Designing an antibody Fv against a UPF0102 protein

The target is UPF0102 protein A2382_02070, from the Microgenomates group: MKKKNLTTGKLGEEIAEKFLKSKNYQIIDKNWGNKFGEIDLICRKNNIYVFVEVKTKVGDYFGTPENMFDQRKLFKVKKMANAYLTKHGLINTQSRIDVVAITLDRNRNTQNINHYEAVY

The starting binder is an Fv with heavy and light variable domains: VH: QVQLVESGGGVVQPGRSLRLSCAASGFTFSDYDMHWVRQAPGKGLEWVALITRSGDKKYYADSVKGRFTISRDNSKNTVYLQVNTLRAEDTALYYCARDANDEDSDEDFYFAYWGQGTLVTVSS VL: QSVLTQPPSVSAAPGQMVTISCSGSSSNIGYLAASWYQHLPGTAPKLLIYDNDERPSGIPDRFSGSKSGTSVTLGITGLQTGDEADYYCGTGDFILEQVVFGGGTKLTVL

Predicted starting complex, target first:
Amino acid sequence: MKKKNLTTGKLGEEIAEKFLKSKNYQIIDKNWGNKFGEIDLICRKNNIYVFVEVKTKVGDYFGTPENMFDQRKLFKVKKMANAYLTKHGLINTQSRIDVVAITLDRNRNTQNINHYEAVY
Amino acid sequence: QVQLVESGGGVVQPGRSLRLSCAASGFTFSDYDMHWVRQAPGKGLEWVALITRSGDKKYYADSVKGRFTISRDNSKNTVYLQVNTLRAEDTALYYCARDANDEDSDEDFYFAYWGQGTLVTVSS
Amino acid sequence: QSVLTQPPSVSAAPGQMVTISCSGSSSNIGYLAASWYQHLPGTAPKLLIYDNDERPSGIPDRFSGSKSGTSVTLGITGLQTGDEADYYCGTGDFILEQVVFGGGTKLTVL
């Protein structure tokens, strides 16, 4: 049976994964966590672990910087990132949190991808 | 018109089992994660278990892990709690509660809708 | 022992104000949104506050919530005798992978 179209968020995560691969990021894990907290993408590049929050918008909507860098969401990502590093014995490893913001047109094609490094 | 109606409680001896049911109506049941919460006499609220809307993930309080099993049948709009190896401390009023409907998996654990509860009494 | 810590009781006269605290940790209140419930024995709990400070429809604005660090606070102004109840905070905990409630606070209106 054919799968229905992905939600906007899931489509954005797939686009972000392909984008980061094209920029020589190694994808380590996706949707890591549980019902109580989740990291969209976990990557590695140049000995740095990169924890990625993916934001996806449709149409010509541009959220404010506050919507793109919601401090509560980034704080949650930081806490989940620390849990990941602790679980895998990586406490002393360099890490950062990035945002990948994806804009889709009305046909669900990628209009724009912005990658913001080290936002937390 | 959201309604949650629990059933299956009763008086039972220690070591026995019961199956609690919660019949849901007035909303699209398969869109919501569901919970069980209990209150023992003279005690506070204690969260017991959670099942995700698809049924693929289940979470339990430490006090019931290994003894209780949450399940759901989306075709019958019903969530279940199988309570095995009952102990005196499991005596409580058991509530079914509906989680918030959030399309993302994160953020809100709040319960606007509760059933009336079904009483389980574990007595020798 | 509750993961979230509440005072066991509070009291005040009709018309006055109380606050009820709920202390957690970085793995629960510091990370996830909290909610507050009013509970009278023999009835289902009633949601008062969600998302730390939001009121559902039908809850009067004399009930308020706030969050600071790893703690949340329920404020009740203009106390009425009908406000006598037990009050619980609740949230998720990402380390325990559980929902957790505070131990409850009995409010007495003298």

Numbering runs sequentially along each chain, and residues not marked heavy or light belong to the target. Every structure here is modeled, and every statement about binding is a prediction drawn from those models, with nothing measured.

The site has two parts. A loop carrying Lys35 and Phe36 lies between strand residues Trp32 and Asn34 on one side and Gly37 on the other. Nearby, a helical surface presents basic Arg72, Lys73, Lys76, Lys79 and Lys87, along with nonpolar Met80 and Ala83. Remember that a lysine offers both a charged tip for salt bridges and a hydrocarbon stem for packing.

At the start, heavy Asp33 and Asp99 pair with the charge of Lys35, while heavy Leu50, Tyr59 and Phe109 lie against that residue. Light Leu32, Phe94, Glu97 and Val99 gather around Phe36. Heavy Glu107 and light Tyr31 and Phe94 reach the helical surface. Each round makes substitutions in the template, meaning the best design so far, and is judged against it.

In round 1, the predicted effect of heavy p.Asp33Glu/p.Tyr59His on binding is unfavorable. Heavy Asp33, in CDR-H1, forms a salt bridge with Lys35, and heavy Tyr59, in CDR-H2, covers Asn34 through Phe36 and hydrogen bonds to the Lys35 backbone. Glutamate pushes the charge farther out, and histidine is a smaller, more polar ring. Either might disturb the fit, but the variant has no reliable pose to inspect.

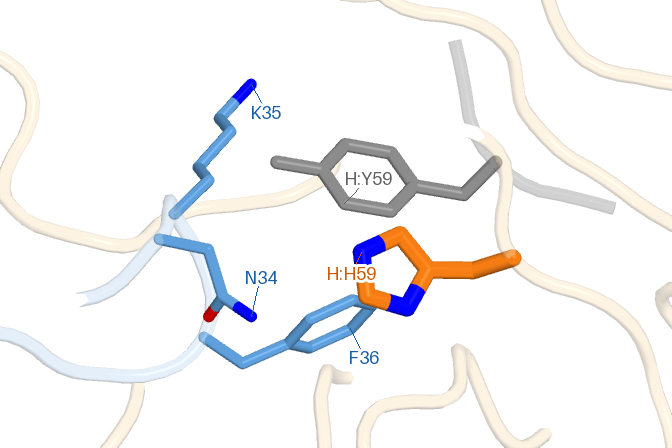
Heavy p.Tyr59His beside Asn34, Lys35 and Phe36, with the old side chain gray, the new one orange and target residues blue. Throughout, dashed lines are the polar contacts of just the one model drawn; some don't hold up in repeat predictions, and the text doesn't count them.

For round 2, heavy p.Phe109Tyr/light p.Tyr31Arg, we expect binding to be far weaker than the template's. Heavy Phe109, in CDR-H3, rests on Lys35 and Phe36, and light Tyr31, in CDR-L1, rests on Lys76 and Lys79. The variant cannot be placed with confidence. A new hydroxyl may be awkward to bury, and an arginine among lysines invites repulsion, but these costs cannot be separated here.

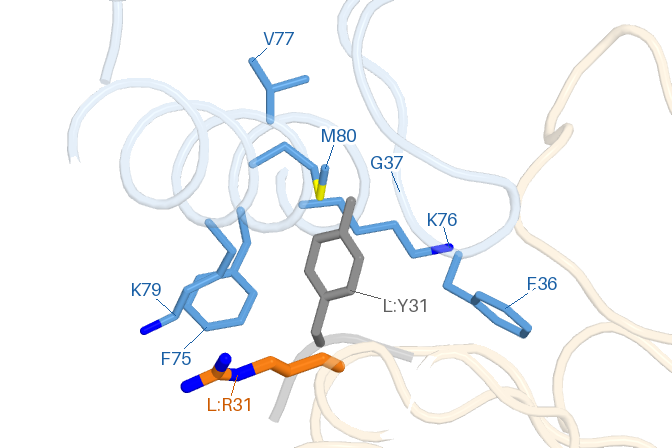
Light p.Tyr31Arg, with target residues including Phe36, Lys76, Lys79 and Met80.

In round 3, with light p.Gly30Leu/p.Tyr31Arg, the modeled interaction is greatly weakened. Light Gly30 only grazes Phe75 in the template, and leucine adds bulk while restricting the CDR-L1 backbone. Again no dependable pose emerges. The arginine is common to both large losses, which suggests that positive charge suits this spot poorly, although it is not tested alone.

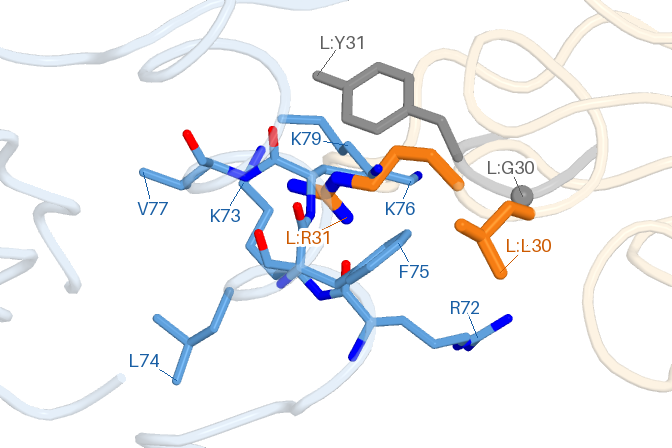
Light p.Gly30Leu/p.Tyr31Arg laid onto the template's pose, near Arg72, Phe75, Lys76 and Lys79.

In round 4, light p.Asp51Asn/p.Asp93Ala is predicted to disfavor binding. Light Asp51, in CDR-L2, has no lasting contact with the target, and light Asp93, in CDR-L3, only brushes Phe36. The variant's placement is uncertain, and direct contacts do not explain the loss. Removing acids may reduce long-range attraction to a basic site, or alter the shape of the loops.

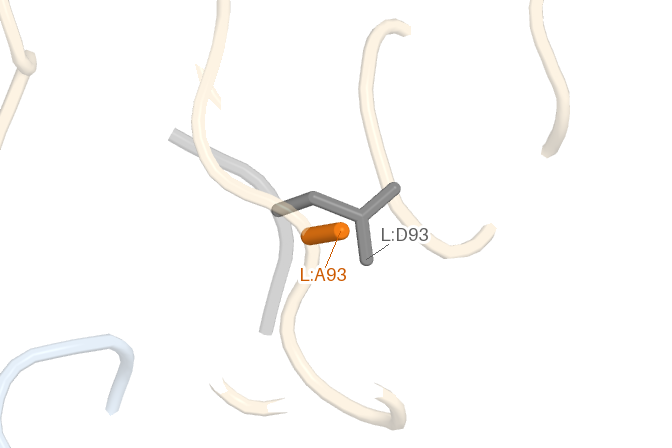
Light p.Asp93Ala, with no target residue near enough to be drawn.

Round 5 brings heavy p.Asp33Thr/p.Glu107Asp, and predicted affinity is compromised. In the template these acids pair with Lys35 and Lys76, respectively. Threonine removes the first charge, while aspartate keeps the second but shortens its reach from CDR-H3. Both salt bridges could suffer, though the model offers no trustworthy geometry to confirm it.

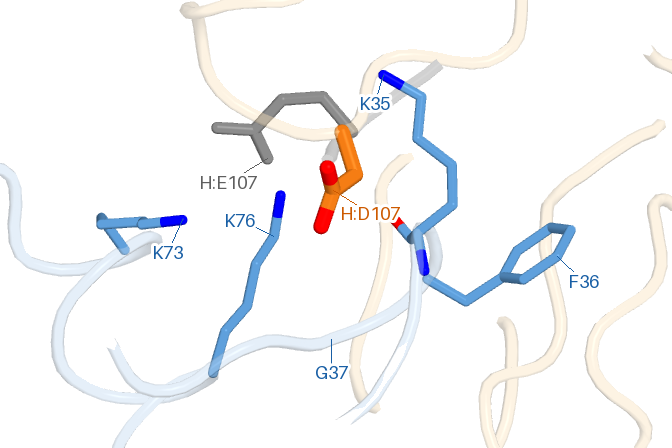
Heavy p.Glu107Asp, shown with Lys35, Phe36, Lys73 and Lys76.

In round 6, the computed effect of heavy p.Asp33Gln/p.Asp99Asn/p.Asp102Thr on binding is unfavorable. The acids that pair with Lys35 become amides, which can hydrogen bond but cannot balance a charge. Heavy Asp102, in CDR-H3, has no steady partner to lose. Lost charge pairing is a plausible cause, but the pose is unresolved. The starting design remains the template.

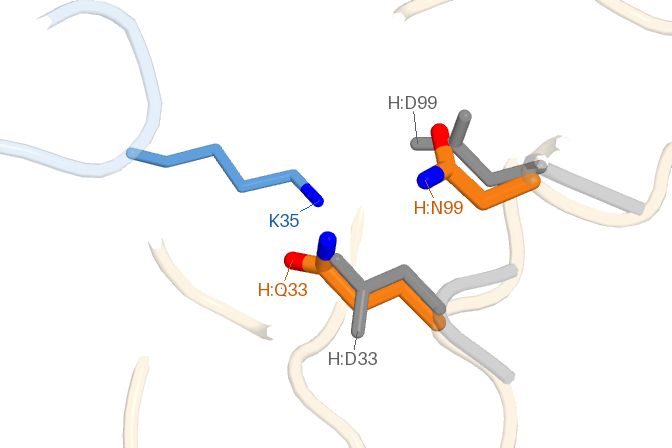
Heavy p.Asp33Gln/p.Asp99Asn laid onto the template's pose beside Lys35.

For round 7, heavy p.Tyr59Leu, we expect stronger binding than the template's. Where tyrosine spans Asn34 through Phe36 and bonds to the backbone, leucine simply lies against Lys35. Elsewhere, heavy Thr52 meets Lys35, heavy Asp104 pairs with Arg72, and light Tyr31 reaches Lys78, while heavy Asp99 loses its salt bridge and light Glu97 leaves Phe36. The gain belongs to this single substitution, perhaps because a smaller nonpolar side chain lets the wider interface settle. This variant becomes the template.

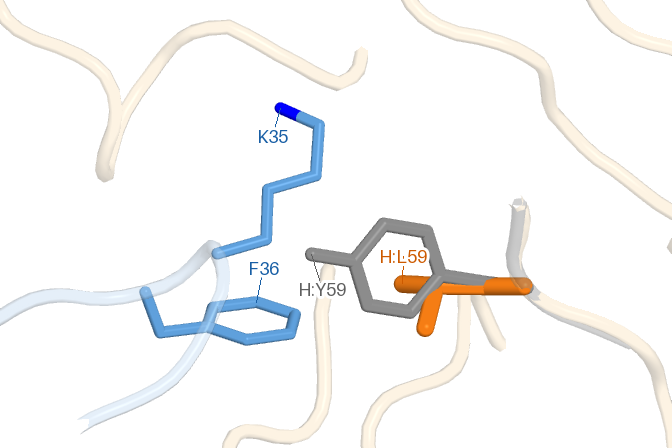
Heavy p.Tyr59Leu near Lys35 and Phe36, with the unsubstituted binder laid onto the variant's pose.

In round 8, with heavy p.Thr52Tyr/p.Lys57Tyr, the predicted interaction is much weaker. Both positions lie in CDR-H2, where heavy Thr52 sits against Lys35 and heavy Lys57 skims Asn34 and Lys35. No convincing pose is found. A reasonable inference is that the space beside the target loop cannot take these large rings together.

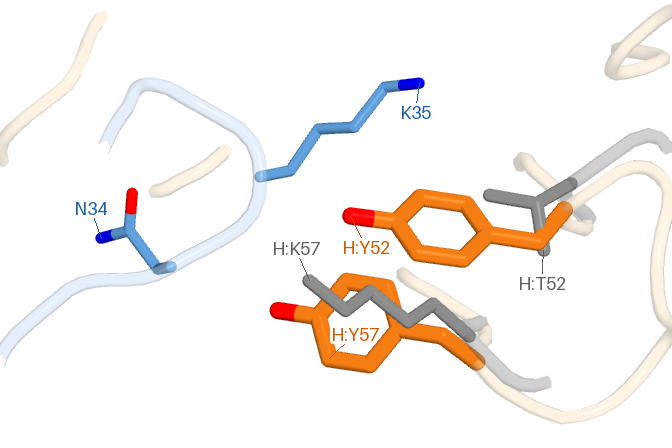
Heavy p.Thr52Tyr/p.Lys57Tyr beside Asn34 and Lys35.

In round 9, heavy p.Asp33Glu/heavy p.Asp106Glu/light p.Glu97Met strongly disfavors binding in the model. Heavy Asp33 pairs with Lys35, heavy Asp106 has no stable contact, and light Glu97, in CDR-L3, lies against Asn34 and pairs with Lys87. Methionine cannot keep that last salt bridge, and a longer acid may fit Lys35 poorly. Without a reliable pose, the blame stays undivided.

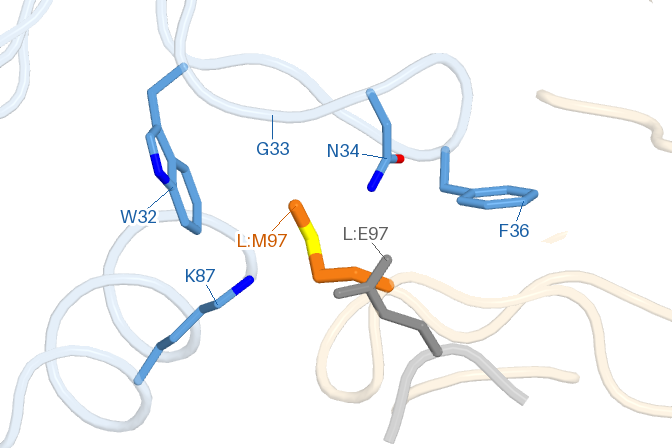
Light p.Glu97Met among Trp32, Asn34, Phe36 and Lys87.

In round 10, the predicted effect of light p.Tyr31Phe on binding is unfavorable. Only a hydroxyl is removed, yet the pose shifts, and the ring moves from Phe75, Lys78 and Lys79 to Lys76, Lys79 and Met80. Heavy Asp99 and Asp106 gain salt bridges to Lys35 and Lys73, respectively, and heavy Leu59 reaches Phe36. However, heavy Asp104 loses Arg72, and light Phe94 leaves Lys79 and Ala83. The exchange apparently costs more than it returns, and the template stands.

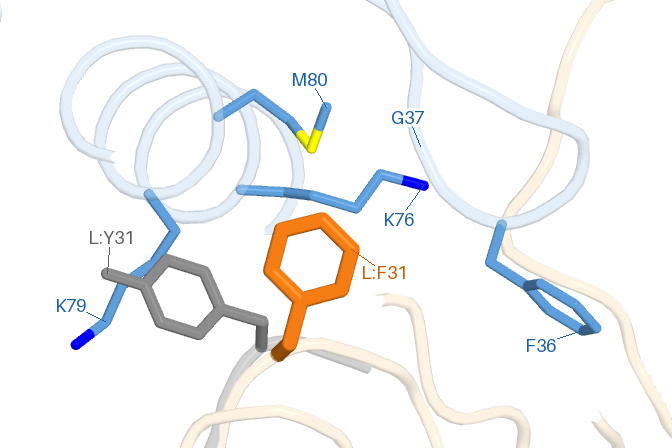
Light p.Tyr31Phe near Phe36, Lys76, Lys79 and Met80, with the unsubstituted binder laid onto the variant's pose.

Round 11 brings heavy p.Asp106Ile/light p.Tyr31Phe/light p.Ile95Trp, and predicted affinity is improved. In a shifted pose, heavy Ile106 in CDR-H3 rests on Lys73, whereas the aspartate has no steady contact. Light Phe31 covers Lys79, Met80 and Ala83, and light Trp95 in CDR-L3 keeps the isoleucine's contact with Ala83 while trading Thr86 for Lys87. Heavy Asp99 regains Lys35, light Gly30 makes a backbone hydrogen bond with Lys79, and light Phe94 reaches Trp32. Heavy Thr52 and Phe109 come away from Lys35, and heavy Asp104 from Arg72.

Notice that light p.Tyr31Phe alone is predicted to hurt, so one or both companions must compensate for it or change its setting. Broader nonpolar packing along the helical surface is a likely reason. All three substitutions carry forward.

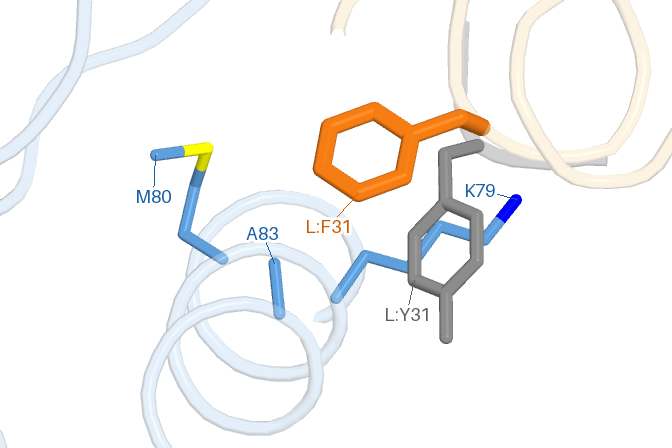
Light p.Tyr31Phe near Lys79, Met80 and Ala83, with the unsubstituted binder laid onto the variant's pose.

For round 12, heavy p.Asp99Glu/p.Asp108Pro, we expect binding to be stronger than the template's. Both lie in CDR-H3. Heavy Glu99 keeps the salt bridge to Lys35, while proline gives up the aspartate's bridge to Lys76 and makes no steady contact itself. Neighboring heavy Glu107 now lies along Lys76 and pairs with it and with Lys79. Light Gly30 loses its hydrogen bond, and light Phe94 leaves Gly33 and Gly37. Proline may stiffen the loop so as to present heavy Glu107, though the longer acid could also contribute. Both substitutions enter the template.

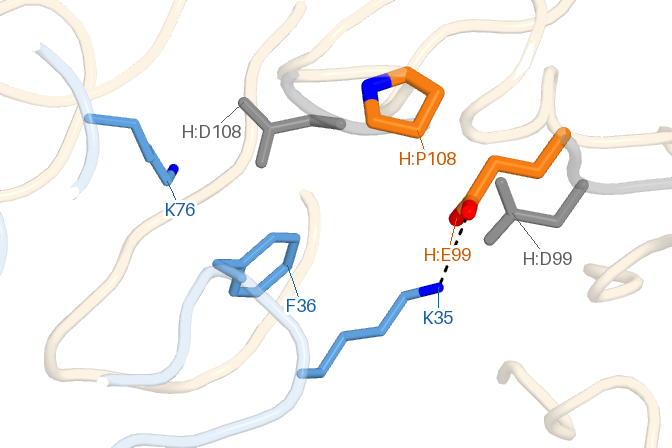
Heavy p.Asp99Glu/p.Asp108Pro, shown with Lys35, Phe36 and Lys76.

In round 13, with heavy p.Asp33Asn/light p.Phe94Leu, the modeled interaction is greatly weakened. Neutral heavy Asn33 loses the salt bridge and hardly meets Lys35. In CDR-L3, light Leu94 retains Met80 and the backbone hydrogen bond with Asn34, but loses the ring's packing against Trp32 and Asn34. The damage spreads, as heavy Ile106 leaves Lys76, heavy Glu107 loses its bridge to that lysine, and light Phe31 leaves Ala83. Both substitutions may share the blame.

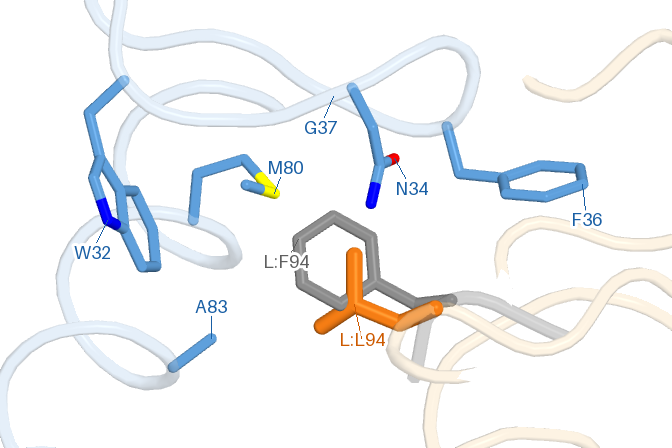
Light p.Phe94Leu among Trp32, Asn34, Phe36, Met80 and Ala83.

In round 14, heavy p.Lys57Gln has a roughly neutral influence on predicted binding. The lysine only skims Asn34 and Lys35, and glutamine just brushes Lys35, while light Phe94 picks up Gly37. This CDR-H2 position seems too peripheral for removal of its charge to matter much. The template keeps its lysine.

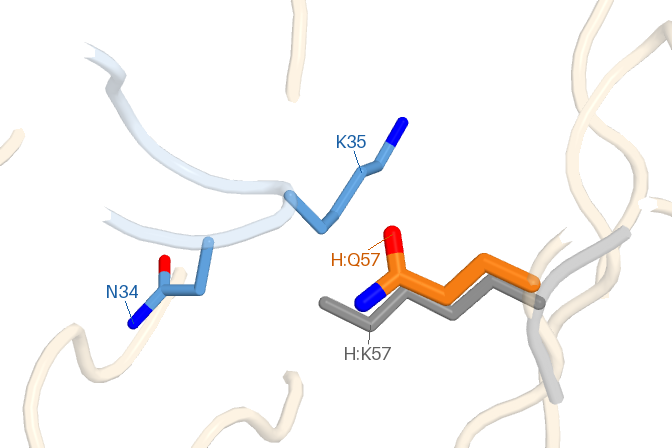
Heavy p.Lys57Gln beside Asn34 and Lys35.

Round 15 brings light p.Phe94Ile, and predicted affinity is compromised. Isoleucine keeps Met80 and the backbone hydrogen bond with Asn34, and adds Phe36, but like leucine it no longer packs against Trp32 and Asn34. Here the position is tested alone, and the result suggests that a flat aromatic ring spans this surface better than a branched side chain. The template is unchanged.

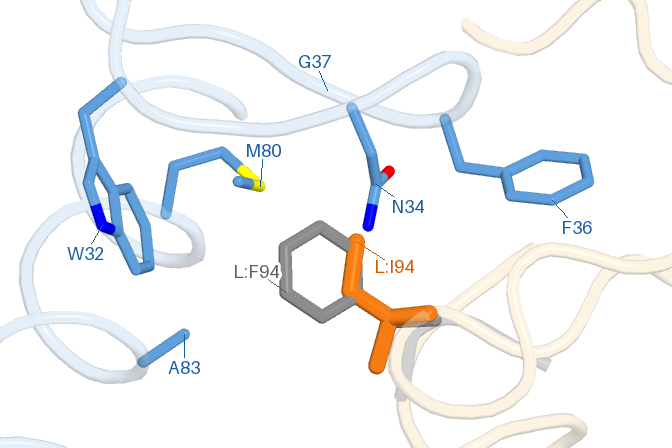
Light p.Phe94Ile among Trp32, Asn34, Phe36, Met80 and Ala83.

The best design overall comes from round 12. It carries heavy p.Tyr59Leu/p.Asp99Glu/p.Asp106Ile/p.Asp108Pro and light p.Tyr31Phe/p.Ile95Trp, has a confidently modeled interface, and is predicted to bind far better than the start.

Its sequence is: VH: QVQLVESGGGVVQPGRSLRLSCAASGFTFSDYDMHWVRQAPGKGLEWVALITRSGDKKLYADSVKGRFTISRDNSKNTVYLQVNTLRAEDTALYYCAREANDEDSIEPFYFAYWGQGTLVTVSS VL: QSVLTQPPSVSAAPGQMVTISCSGSSSNIGFLAASWYQHLPGTAPKLLIYDNDERPSGIPDRFSGSKSGTSVTLGITGLQTGDEADYYCGTGDFWLEQVVFGGGTKLTVL

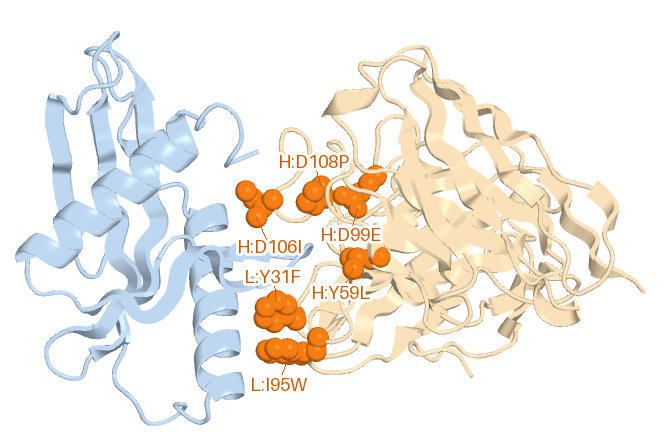
The whole final complex, with the target pale blue, the binder pale orange and side chains that differ from the start as orange spheres.

At the target loop, the predictions favor acids at heavy 33 and 99 for the charge of Lys35, with nonpolar heavy Leu50, Leu59 and Phe109 alongside, and light Leu32, Glu97 and Val99 against Phe36. Across Trp32 and the helical surface, they favor an aromatic ring at light 94 and, as a set, light Phe31, light Trp95 and heavy Ile106, the last ending up against Arg72 and Lys76. They also favor a long acid at heavy 107 for Lys76 and Lys79, possibly steadied by the adjacent proline.

The predictions argue against an aliphatic residue at light 94, and against removing the light Tyr31 hydroxyl in isolation. With less certainty, since these changes come only in combinations, they also discourage replacing heavy Asp33 or light Glu97, placing positive charge at light 31, and crowding heavy 52 and 57 with large rings.